# Side-chain substitutions in a minibinder against ribosomal protein uS17

The target is the bacterial small ribosomal subunit protein uS17.

Target sequence: MAEEASNSTRNKRKDLTGVVTSRSGDKSVKVTFFYKIAHPAYRKEVKRKTVVHVHDEKNECGVGDKVEIMETRPLSKLKRWRIVRILEKAPTVGV

Starting binder sequence: SPQEEFLEQIRDFIEIIQDLVQQLQAQAAAAAGDPEAAQEFQEEIRENQANIRELEELLREEEAQ

The two are predicted to dock like this:
């Protein structure tokens, strides 16, 4: 049927996950996401982290929360990332 | 194929990090009146540019095989 056609090769979904590492101001947070790229046949891998400045409209994120962020490419040139949802709240002790 | 997915993932991350650098450059320019803030943004820019260079090198190595 259309399974191969529905396997979109590049949906360009720029949904990233990371951890809130600090609050940088009103409605602004720093989110660190980690990426690991490992070669499927070799023992090569690249591990890095990147800090992203993210808009938190409702000021709902706390330091240590695991969050999903999304690029807002069409509209804003001041910040291109915003909080989509909080995936996991930080443990009560991890503040 | 697994190799094509690996190369595509590298290209996707390069694009993401390039976009982050542009945002950081705009933020550094907006913070010209606050030298400490501008310095922090410049440090983040340098780190991300180094990440881009490492990913570009990895991409070239894989394409040469």
């Amino acid at each position: 049927m259309a399974e191969e056609a529905s396997n979109s090769t590049r949906n360009k979904r720029k949904d990233l996950t990371g951890v809130v590492t600090s609050r940088s101001g009103d409605k602004s947070v720093k989110v660190t996401f980690f990426y690991k790229i490992a070669h499927p046949a070799y023992r090569k891998e690249v591990k890095r982290k990147t800090v992203v400045h993210v808009h938190d409209e409702k000021n709902e994120c706390g330091v240590g929360d695991k969050v999903e962020i999304m690029e807002t490419r069409p509209l804003s040139k001041l910040k291109r990332w915003r909080i989509v949802r909080i995936l996991e709240k930080a443990p009560t002790v991890g503040v | 194929s697994p190799q094509e997915e690996f190369l595509e993932q590298i290209r996707d991350f390069i694009e993401i990090i390039q976009d982050l650098v542009q945002q950081l450059q705009a933020q550094a320019a907006a913070a010209a009146g606050d030298p400490e803030a501008a310095q922090e943004f410049q440090e983040e820019i340098r780190e991300n540019q180094a990440n881009i260079r490492e990913l570009e090198e990895l991409l070239r190595e894989e394409e040469a095989q």

All structures and binding effects described here are computed predictions rather than experimental measurements.

## Contacts spread across both binder helices

The first variant, Gln3→Asp + Glu15→Met + Asp19→Asn, is compared with the starting design, the initial reference. There, Gln3 grazes target Pro40, Glu15 has no steady partner, and Asp19 forms a salt bridge with target Arg80 while lying near target Glu71. As a result of these substitutions, predicted affinity decreases. No reliable binding pose emerges. Loss of the salt bridge may contribute, but the three effects cannot be separated.

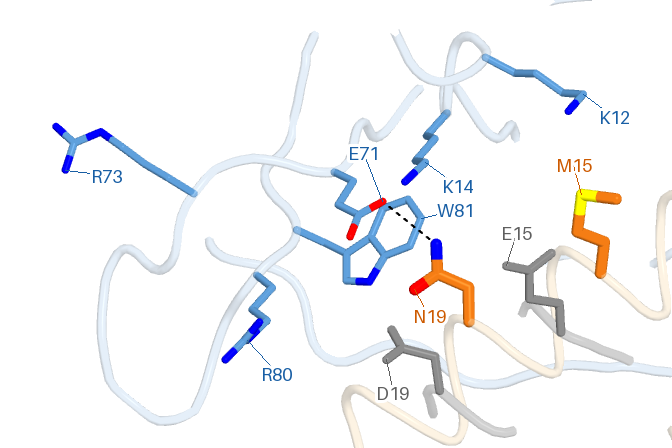
Asp19→Asn and Glu15→Met are shown with target Lys12, Lys14, Glu71 and Arg80, with old side chains gray, new ones orange and target residues blue. These views use one predicted model apiece and draw its polar contacts as dashes; the text follows the consensus of the predictions, so the two can differ.

Pro2→Met + Gln23→Leu + Phe41→Tyr spans both helices. Pro2 rests on target Pro40, Gln23 brushes target Arg80 and Trp81, and Phe41 lies against target His53. Modelling estimates that the combination diminishes binding. The binder's placement becomes uncertain, and no single substitution can be blamed.

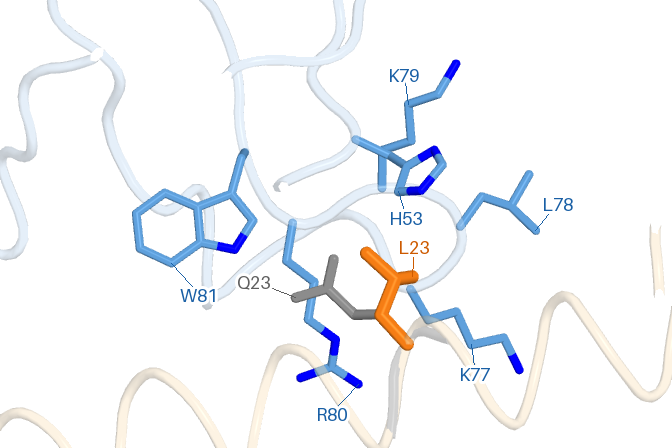
Gln23→Leu is overlaid on the reference pose, near target His53, Leu78, Arg80 and Trp81.

Gln27→Thr alters a helix 1 residue that contacts target His53. With this substitution, affinity for the target will probably decrease. The complex is poorly defined, but the shorter, β-branched threonine may fail to reach the histidine and is generally less suited to a helix.

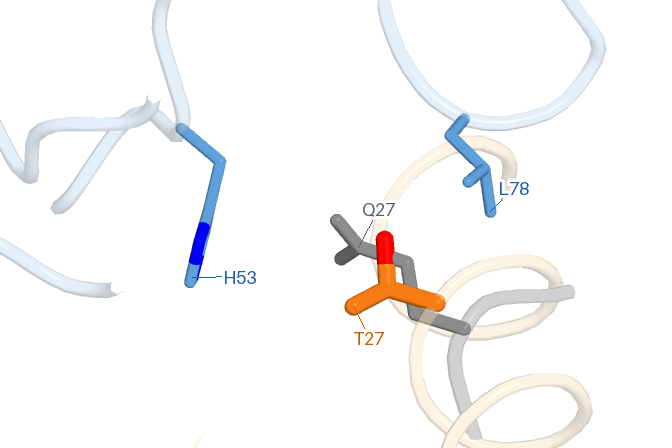
Gln27→Thr is shown with target His53 and Leu78.

Glu62→Leu replaces a residue near the end of helix 2 that lies against target His39 and hydrogen-bonds to it. The resulting complex is likely looser than that of the reference. No dependable pose is found. A leucine side chain cannot hydrogen-bond, which suggests that the polar interaction matters here.

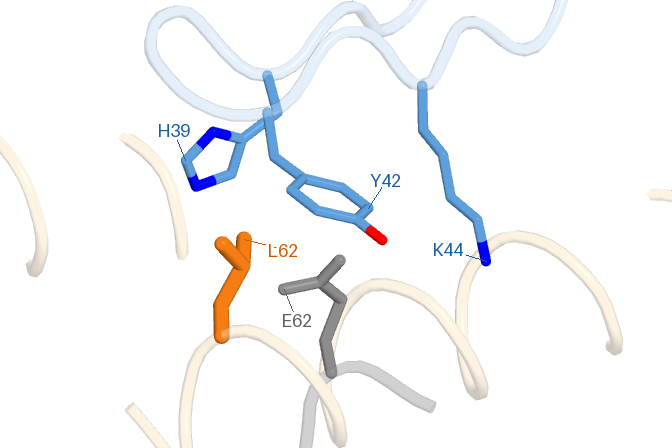
Glu62→Leu is shown with target His39, Tyr42 and Lys44.

Glu54→Arg reverses the charge of the helix 2 residue that forms a salt bridge with target Arg48. If this substitution were made, binding would probably be compromised. The binder has no well-defined position, plausibly because an attractive pair becomes two mutually repelling arginines. The starting design remains the reference.

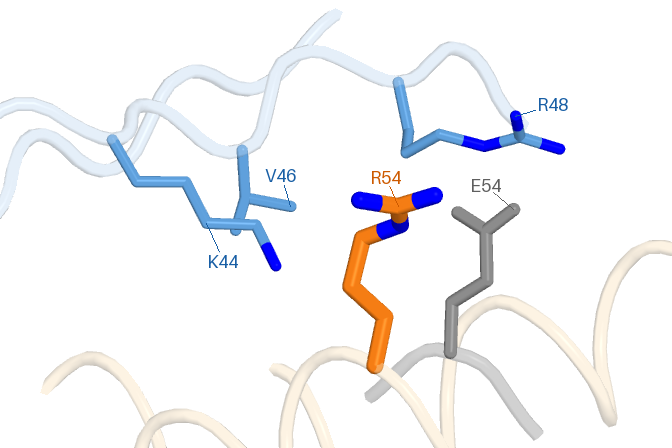
Glu54→Arg is shown with target Lys44, Val46 and Arg48.

## Helix 1 beside target Trp81 and Glu71

Leu20→Ile changes the shape of a side chain seated against target Val52 and Trp81. As a result, predicted affinity increases greatly, and this variant becomes the reference. Ile20 keeps both partners. Elsewhere, binder Gln23 gains a hydrogen bond to the backbone of target Arg80, and binder Asp19 and Ala30 meet target Glu71 and Leu78, respectively, although binder Glu61 loses its salt bridge to target Lys44. The different branching may seat the helix more favorably on this hydrophobic patch.

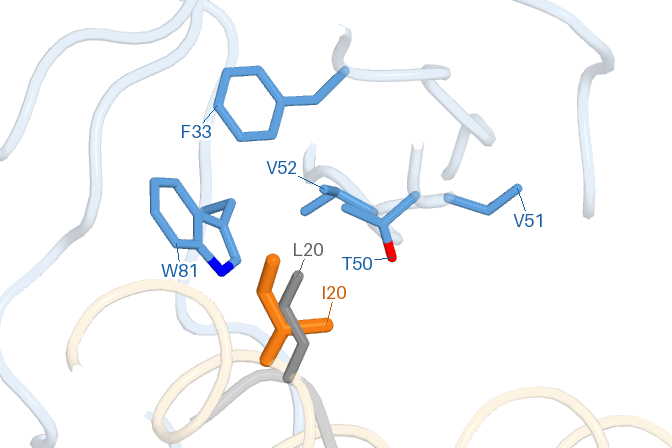
Leu20→Ile is shown with target Phe33, Val52 and Trp81.

Asp19→Ser removes a carboxylate that now sits against the similarly charged target Glu71. By the model's estimate, binding is essentially unchanged, and Asp19 is retained. Serine hydrogen-bonds to that glutamate, but relief of the repulsion may be offset by weaker attraction to nearby basic target residues.

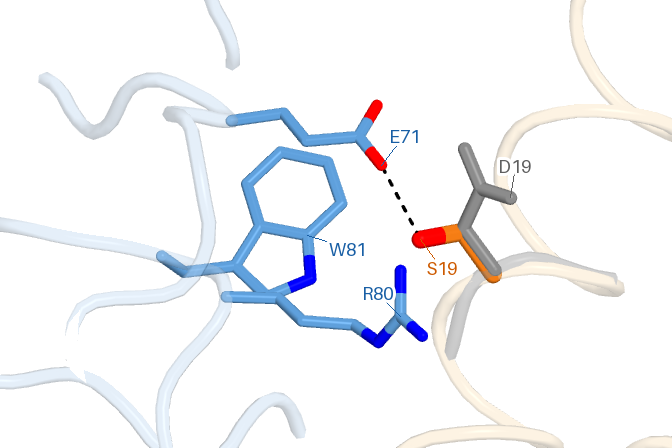
Asp19→Ser is shown with target Glu71, Arg80 and Trp81.

## The start of helix 1 and target Ile37 to Pro40

Phe6→Tyr adds a hydroxyl to a ring lying across target Ile37, Ala38, His39 and Pro40. With this substitution, affinity will probably increase, and the variant becomes the reference. Tyr6 covers the same residues. Binder Glu15 and Glu61 gain salt bridges to target Lys12 and Lys44, respectively, while binder Gln9 loosens from target Ile37. No hydrogen bond to the hydroxyl appears, so the local contacts do not explain the gain.

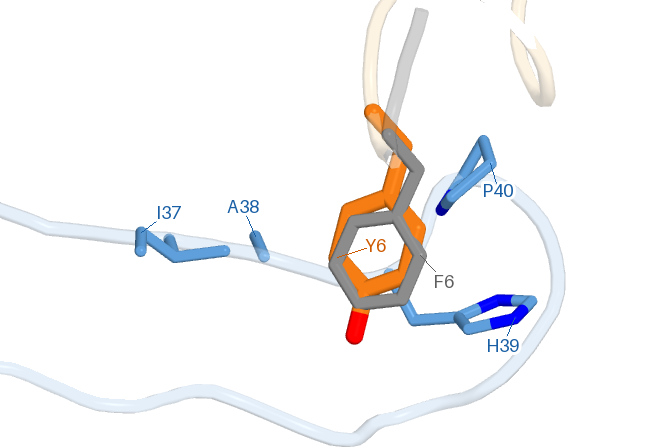
Phe6→Tyr is shown with target Ile37, Ala38, His39 and Pro40.

Tyr6→Met exchanges the ring covering that segment for a flexible chain. The complex bearing methionine is likely looser than the reference complex. Met6 finds no stable partner, and binder Pro2, Glu61 and Glu62 lose interactions with target Pro40, Lys44 and His39, respectively. A broad aromatic face seems to steady this whole end of the interface.

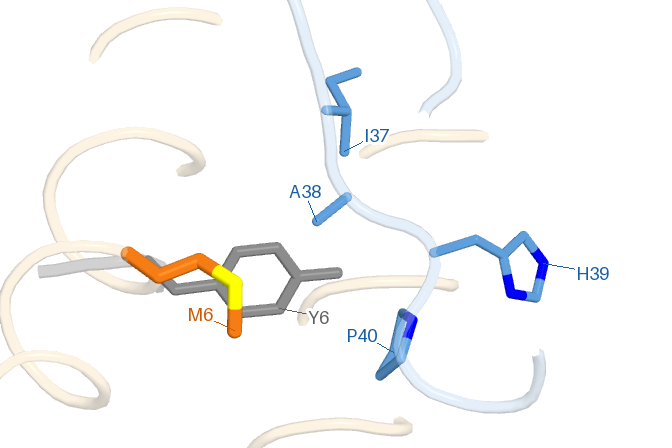
Tyr6→Met is shown with target Ile37 through Pro40.

Glu8→Arg reverses a charge at a position with no persistent target contact. If it were made, binding would probably be unaffected, and Glu8 stays. Arginine also remains unengaged. Binder Glu15 loses its bridge to target Lys12 and binder Glu62 its packing against target His39, apparently at little cost.

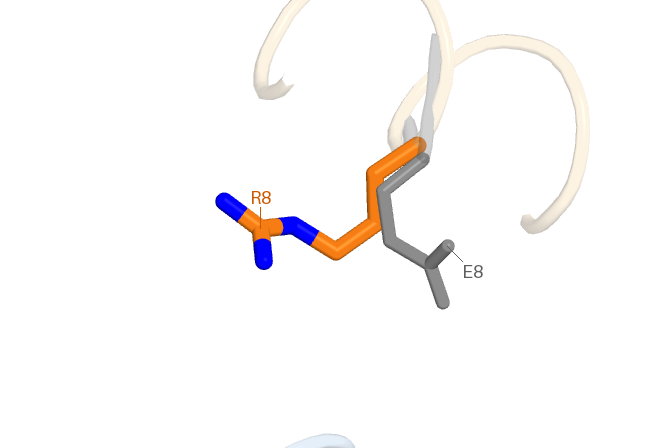
Glu8→Arg is shown with no target residue close enough to draw.

Tyr6→Ala + Ile10→Val + Glu15→Asp shortens three side chains. Tyr6 covers target Ile37 through Pro40, Ile10 touches target Ile37, and Glu15 pairs with target Lys12 and Lys14. As a result of the substitutions, computed affinity falls sharply. Val10 keeps its partner, but Ala6 and Asp15 disengage. Binder Pro2 leaves target Pro40 and binder Gln23 loses its bond to target Arg80, although binder Leu58 reaches target His39. Removal of the ring is a plausible contributor, given the methionine result, but is not isolated here.

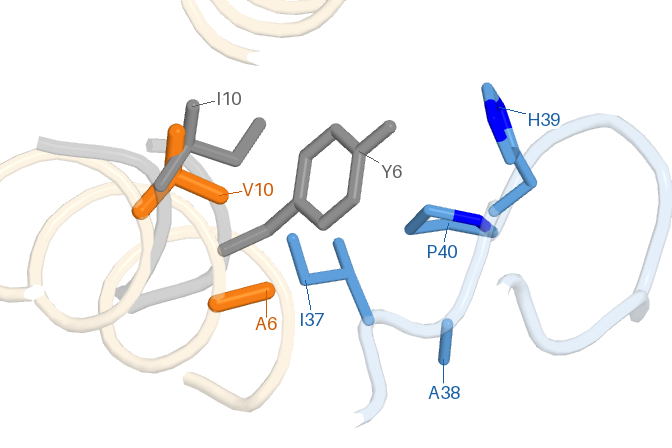
Tyr6→Ala and Ile10→Val are shown with target Ile37 through Pro40.

## The target strands and the loop around Leu78

Phe13→Val + Ile16→Arg + Gln23→Asn alters the middle of helix 1. Phe13 contacts target Phe33, Tyr35 and Ile37, and Ile16 contacts target Lys14, Leu16 and Trp81. Gln23 lies along target Leu78 and Arg80 and hydrogen-bonds to the backbone of target His53 and Arg80. Modelling indicates that the combination greatly diminishes binding. No trustworthy pose remains. Placing a charge in a hydrophobic patch and shortening a hydrogen-bonding amide could both contribute.

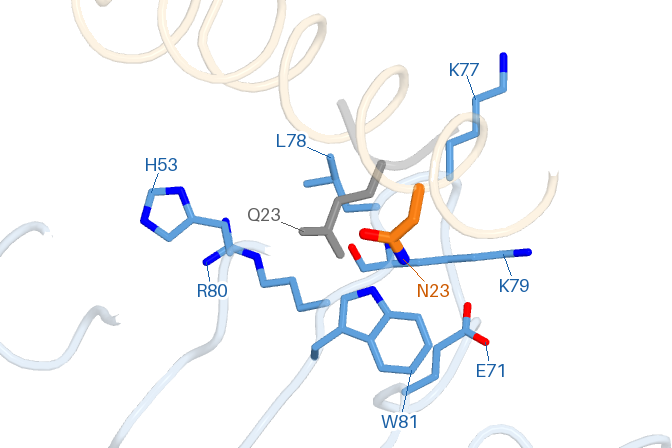
Gln23→Asn is shown with target His53, Leu78, Arg80 and Trp81.

Asp19→Lys + Asn48→Thr + Asn51→Phe involves both helices. Asp19 pairs with target Lys14 beside target Glu71, Asn48 hydrogen-bonds to target Thr50, and Asn51 skims target Tyr35, Arg48 and Lys49. With these substitutions, affinity will probably decrease steeply. The binder cannot be placed with confidence. Disruption of the polar pairings or crowding by the new ring may be responsible.

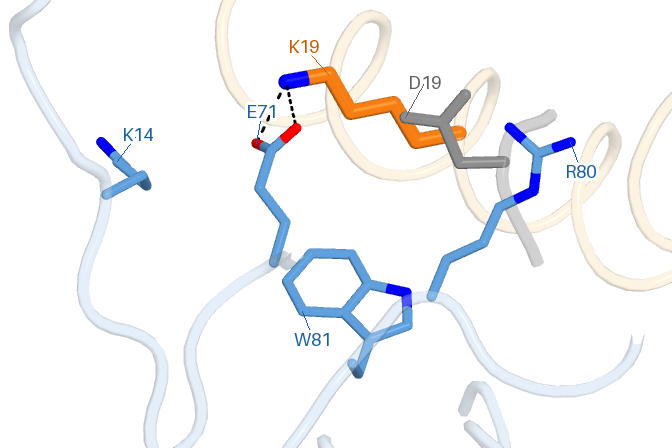
Asp19→Lys is shown with target Lys14, Glu71, Arg80 and Trp81.

Leu24→Phe enlarges a helix 1 residue in marginal contact with target His53. The resulting complex is likely much looser than with the reference. Phe24 only grazes target Val51. Binder Gln23 loses its contact with target Leu78 and its bond to the target Arg80 backbone, and binder Ala26 leaves target Lys77. New hydrogen bonds join binder Gln23 to target Trp81 and binder Gln27 to the target Leu78 backbone. The bulky ring appears to force a less favorable fit against this loop.

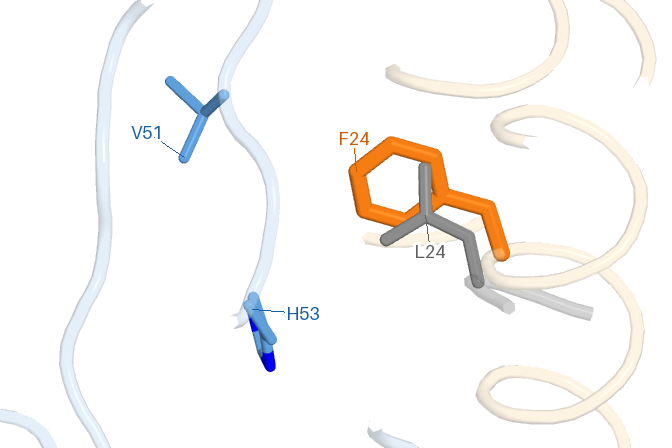
Leu24→Phe is shown with target Val51 and His53.

Ile17→Leu + Gln27→Phe + Glu44→Ile changes three contacting residues. Ile17 meets target Tyr35, Gln27 meets target His53 and Leu78, and Glu44 hydrogen-bonds to that histidine from helix 2. If these substitutions were made, binding would probably be severely compromised. Leu17 and Phe27 keep the same partners and binder Gln9 regains target Ile37, but Ile44 makes no lasting contact. Binder Gln23 again loses its target Leu78 contact and Arg80 backbone bond. The missing hydrogen bonds may explain the decline, though individual contributions are unresolved.

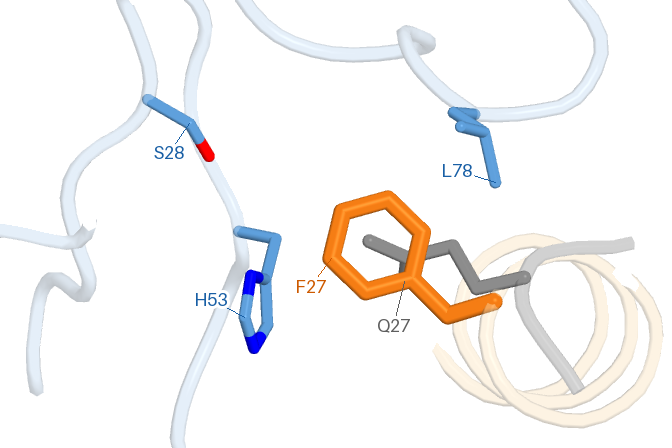
Gln27→Phe is shown with target Ser28, His53 and Leu78.

## The surface around target Tyr35, Ile37 and Pro40

Gln9→Arg lengthens a helix 1 residue that lightly touches target Lys36 and Ile37. Following this substitution, predicted affinity holds, and the reference is unchanged. Arg9 hydrogen-bonds to the backbone of target Lys36, while binder Glu15 loses its bridge to target Lys12. The two effects may be small or may cancel.

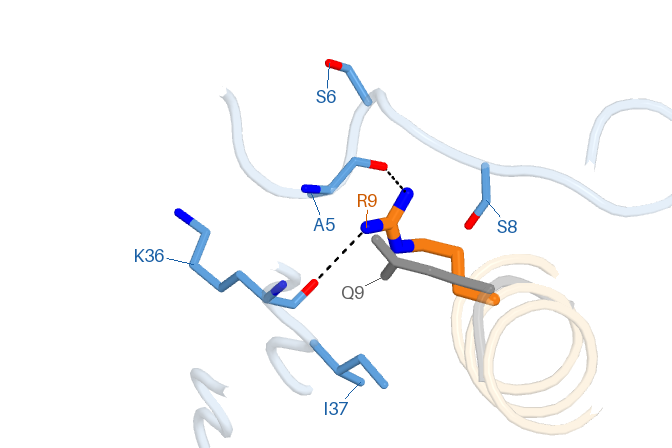
Gln9→Arg is shown with target Lys36 and Ile37.

Gln9→Arg + Phe13→Val + Glu15→Ser combines that substitution with two others. In the reference, Phe13 lies against target Phe33, Tyr35 and Ile37, and Glu15 pairs with target Lys12 and Lys14. The model estimates that the combination boosts binding greatly, and all three substitutions enter the reference. Arg9 rests on target Ile37, Val13 contacts target Tyr35, and Ser15 hydrogen-bonds to target Lys14. Binder Ile16 and Leu55 now reach target Phe33 and Tyr35, respectively, while binder Glu62 loses its packing against target His39.

The smaller valine may let its neighbors close in on the target's aromatic residues. Because Arg9 alone is neutral, the gain seems to require Val13, Ser15 or both, possibly acting with the arginine. The earlier setback involving Val13 may therefore reflect the accompanying Arg16 or Asn23.

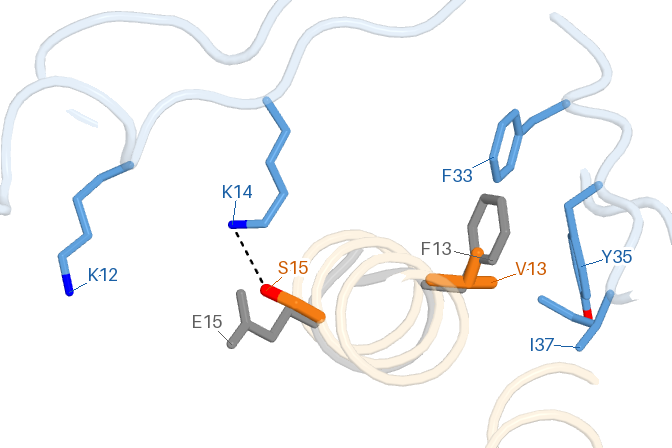
Phe13→Val and Glu15→Ser are shown with target Lys12, Lys14, Phe33, Tyr35 and Ile37.

Leu58→Met alters a helix 2 residue at the fringe of target Ile37, Lys44 and Val46. The complex is likely about as tight as with the reference, which keeps Leu58. Methionine settles against target Ile37 and Val46, and binder Glu62 regains its packing, but binder Arg9 and Leu55 lose theirs. One set of contacts seems to be traded for another.

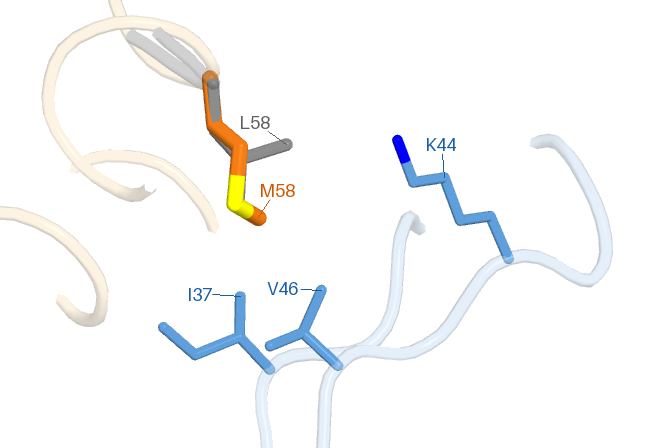
Leu58→Met is shown with target Ile37, Lys44 and Val46.

Pro2→Met, now on its own, replaces the proline resting on target Pro40. If it were made, binding would probably be untouched, and Pro2 stays. Methionine makes the same contact. This tolerance points toward Gln23→Leu or Phe41→Tyr as the liability in the earlier combination, although the background differs.

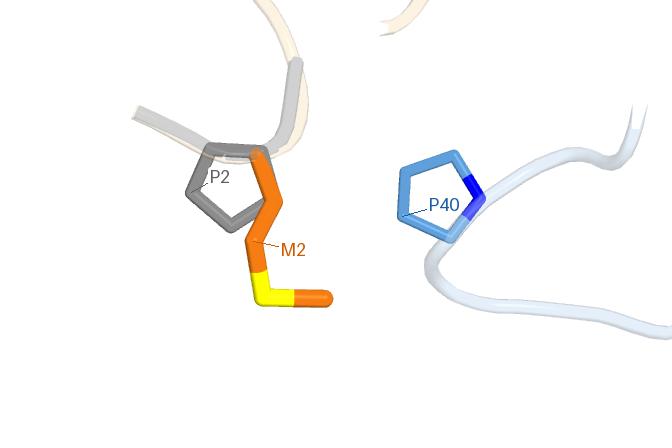
Pro2→Met is shown with target Pro40.

## The interface as a whole

The best design carries Phe6→Tyr + Gln9→Arg + Phe13→Val + Glu15→Ser + Leu20→Ile. Its interface is modelled with confidence, and it is predicted to bind far better than the starting design.

Final binder sequence: SPQEEYLERIRDVISIIQDIVQQLQAQAAAAAGDPEAAQEFQEEIRENQANIRELEELLREEEAQ

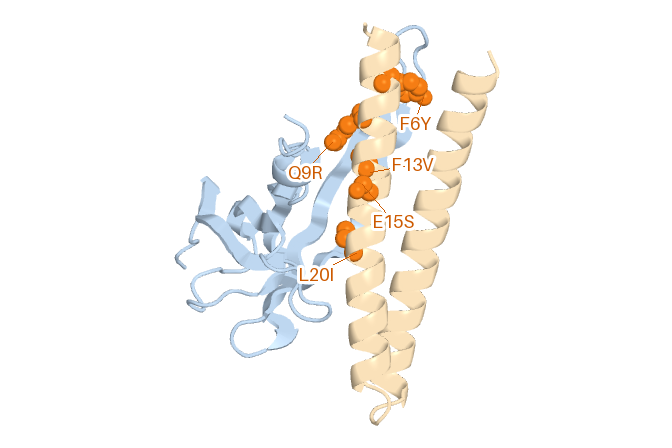
The final complex is shown with the target pale blue, the binder pale orange and side chains that differ from the start as orange spheres.

The predictions favor a hydrophobic stripe along binder helix 1: an aromatic ring, preferably tyrosine, at position 6 against target Ile37 through Pro40, and isoleucine at position 20 against target Val52 and Trp81. Binder Ile10, Ile16 and Ile17 fill the stretch between them, and valine is favored at position 13 when accompanied by Arg9 and Ser15.

Around this stripe, the predictions favor keeping polar partners. Binder Gln23 and Gln27 engage target His53 and the Leu78 loop, while Glu54 and Glu62 on helix 2 pair with target Arg48 and His39. Binder Glu44 and Asn48 bond to target His53 and Thr50, although their support comes only from combined substitutions. Binder positions 2, 8, 19 and 58 tolerate the single replacements tested. The predictions disfavor removing the ring at position 6, adding one at 24, shortening Gln27 to threonine, reversing the charge at 54, or replacing Glu62 with a nonpolar side chain.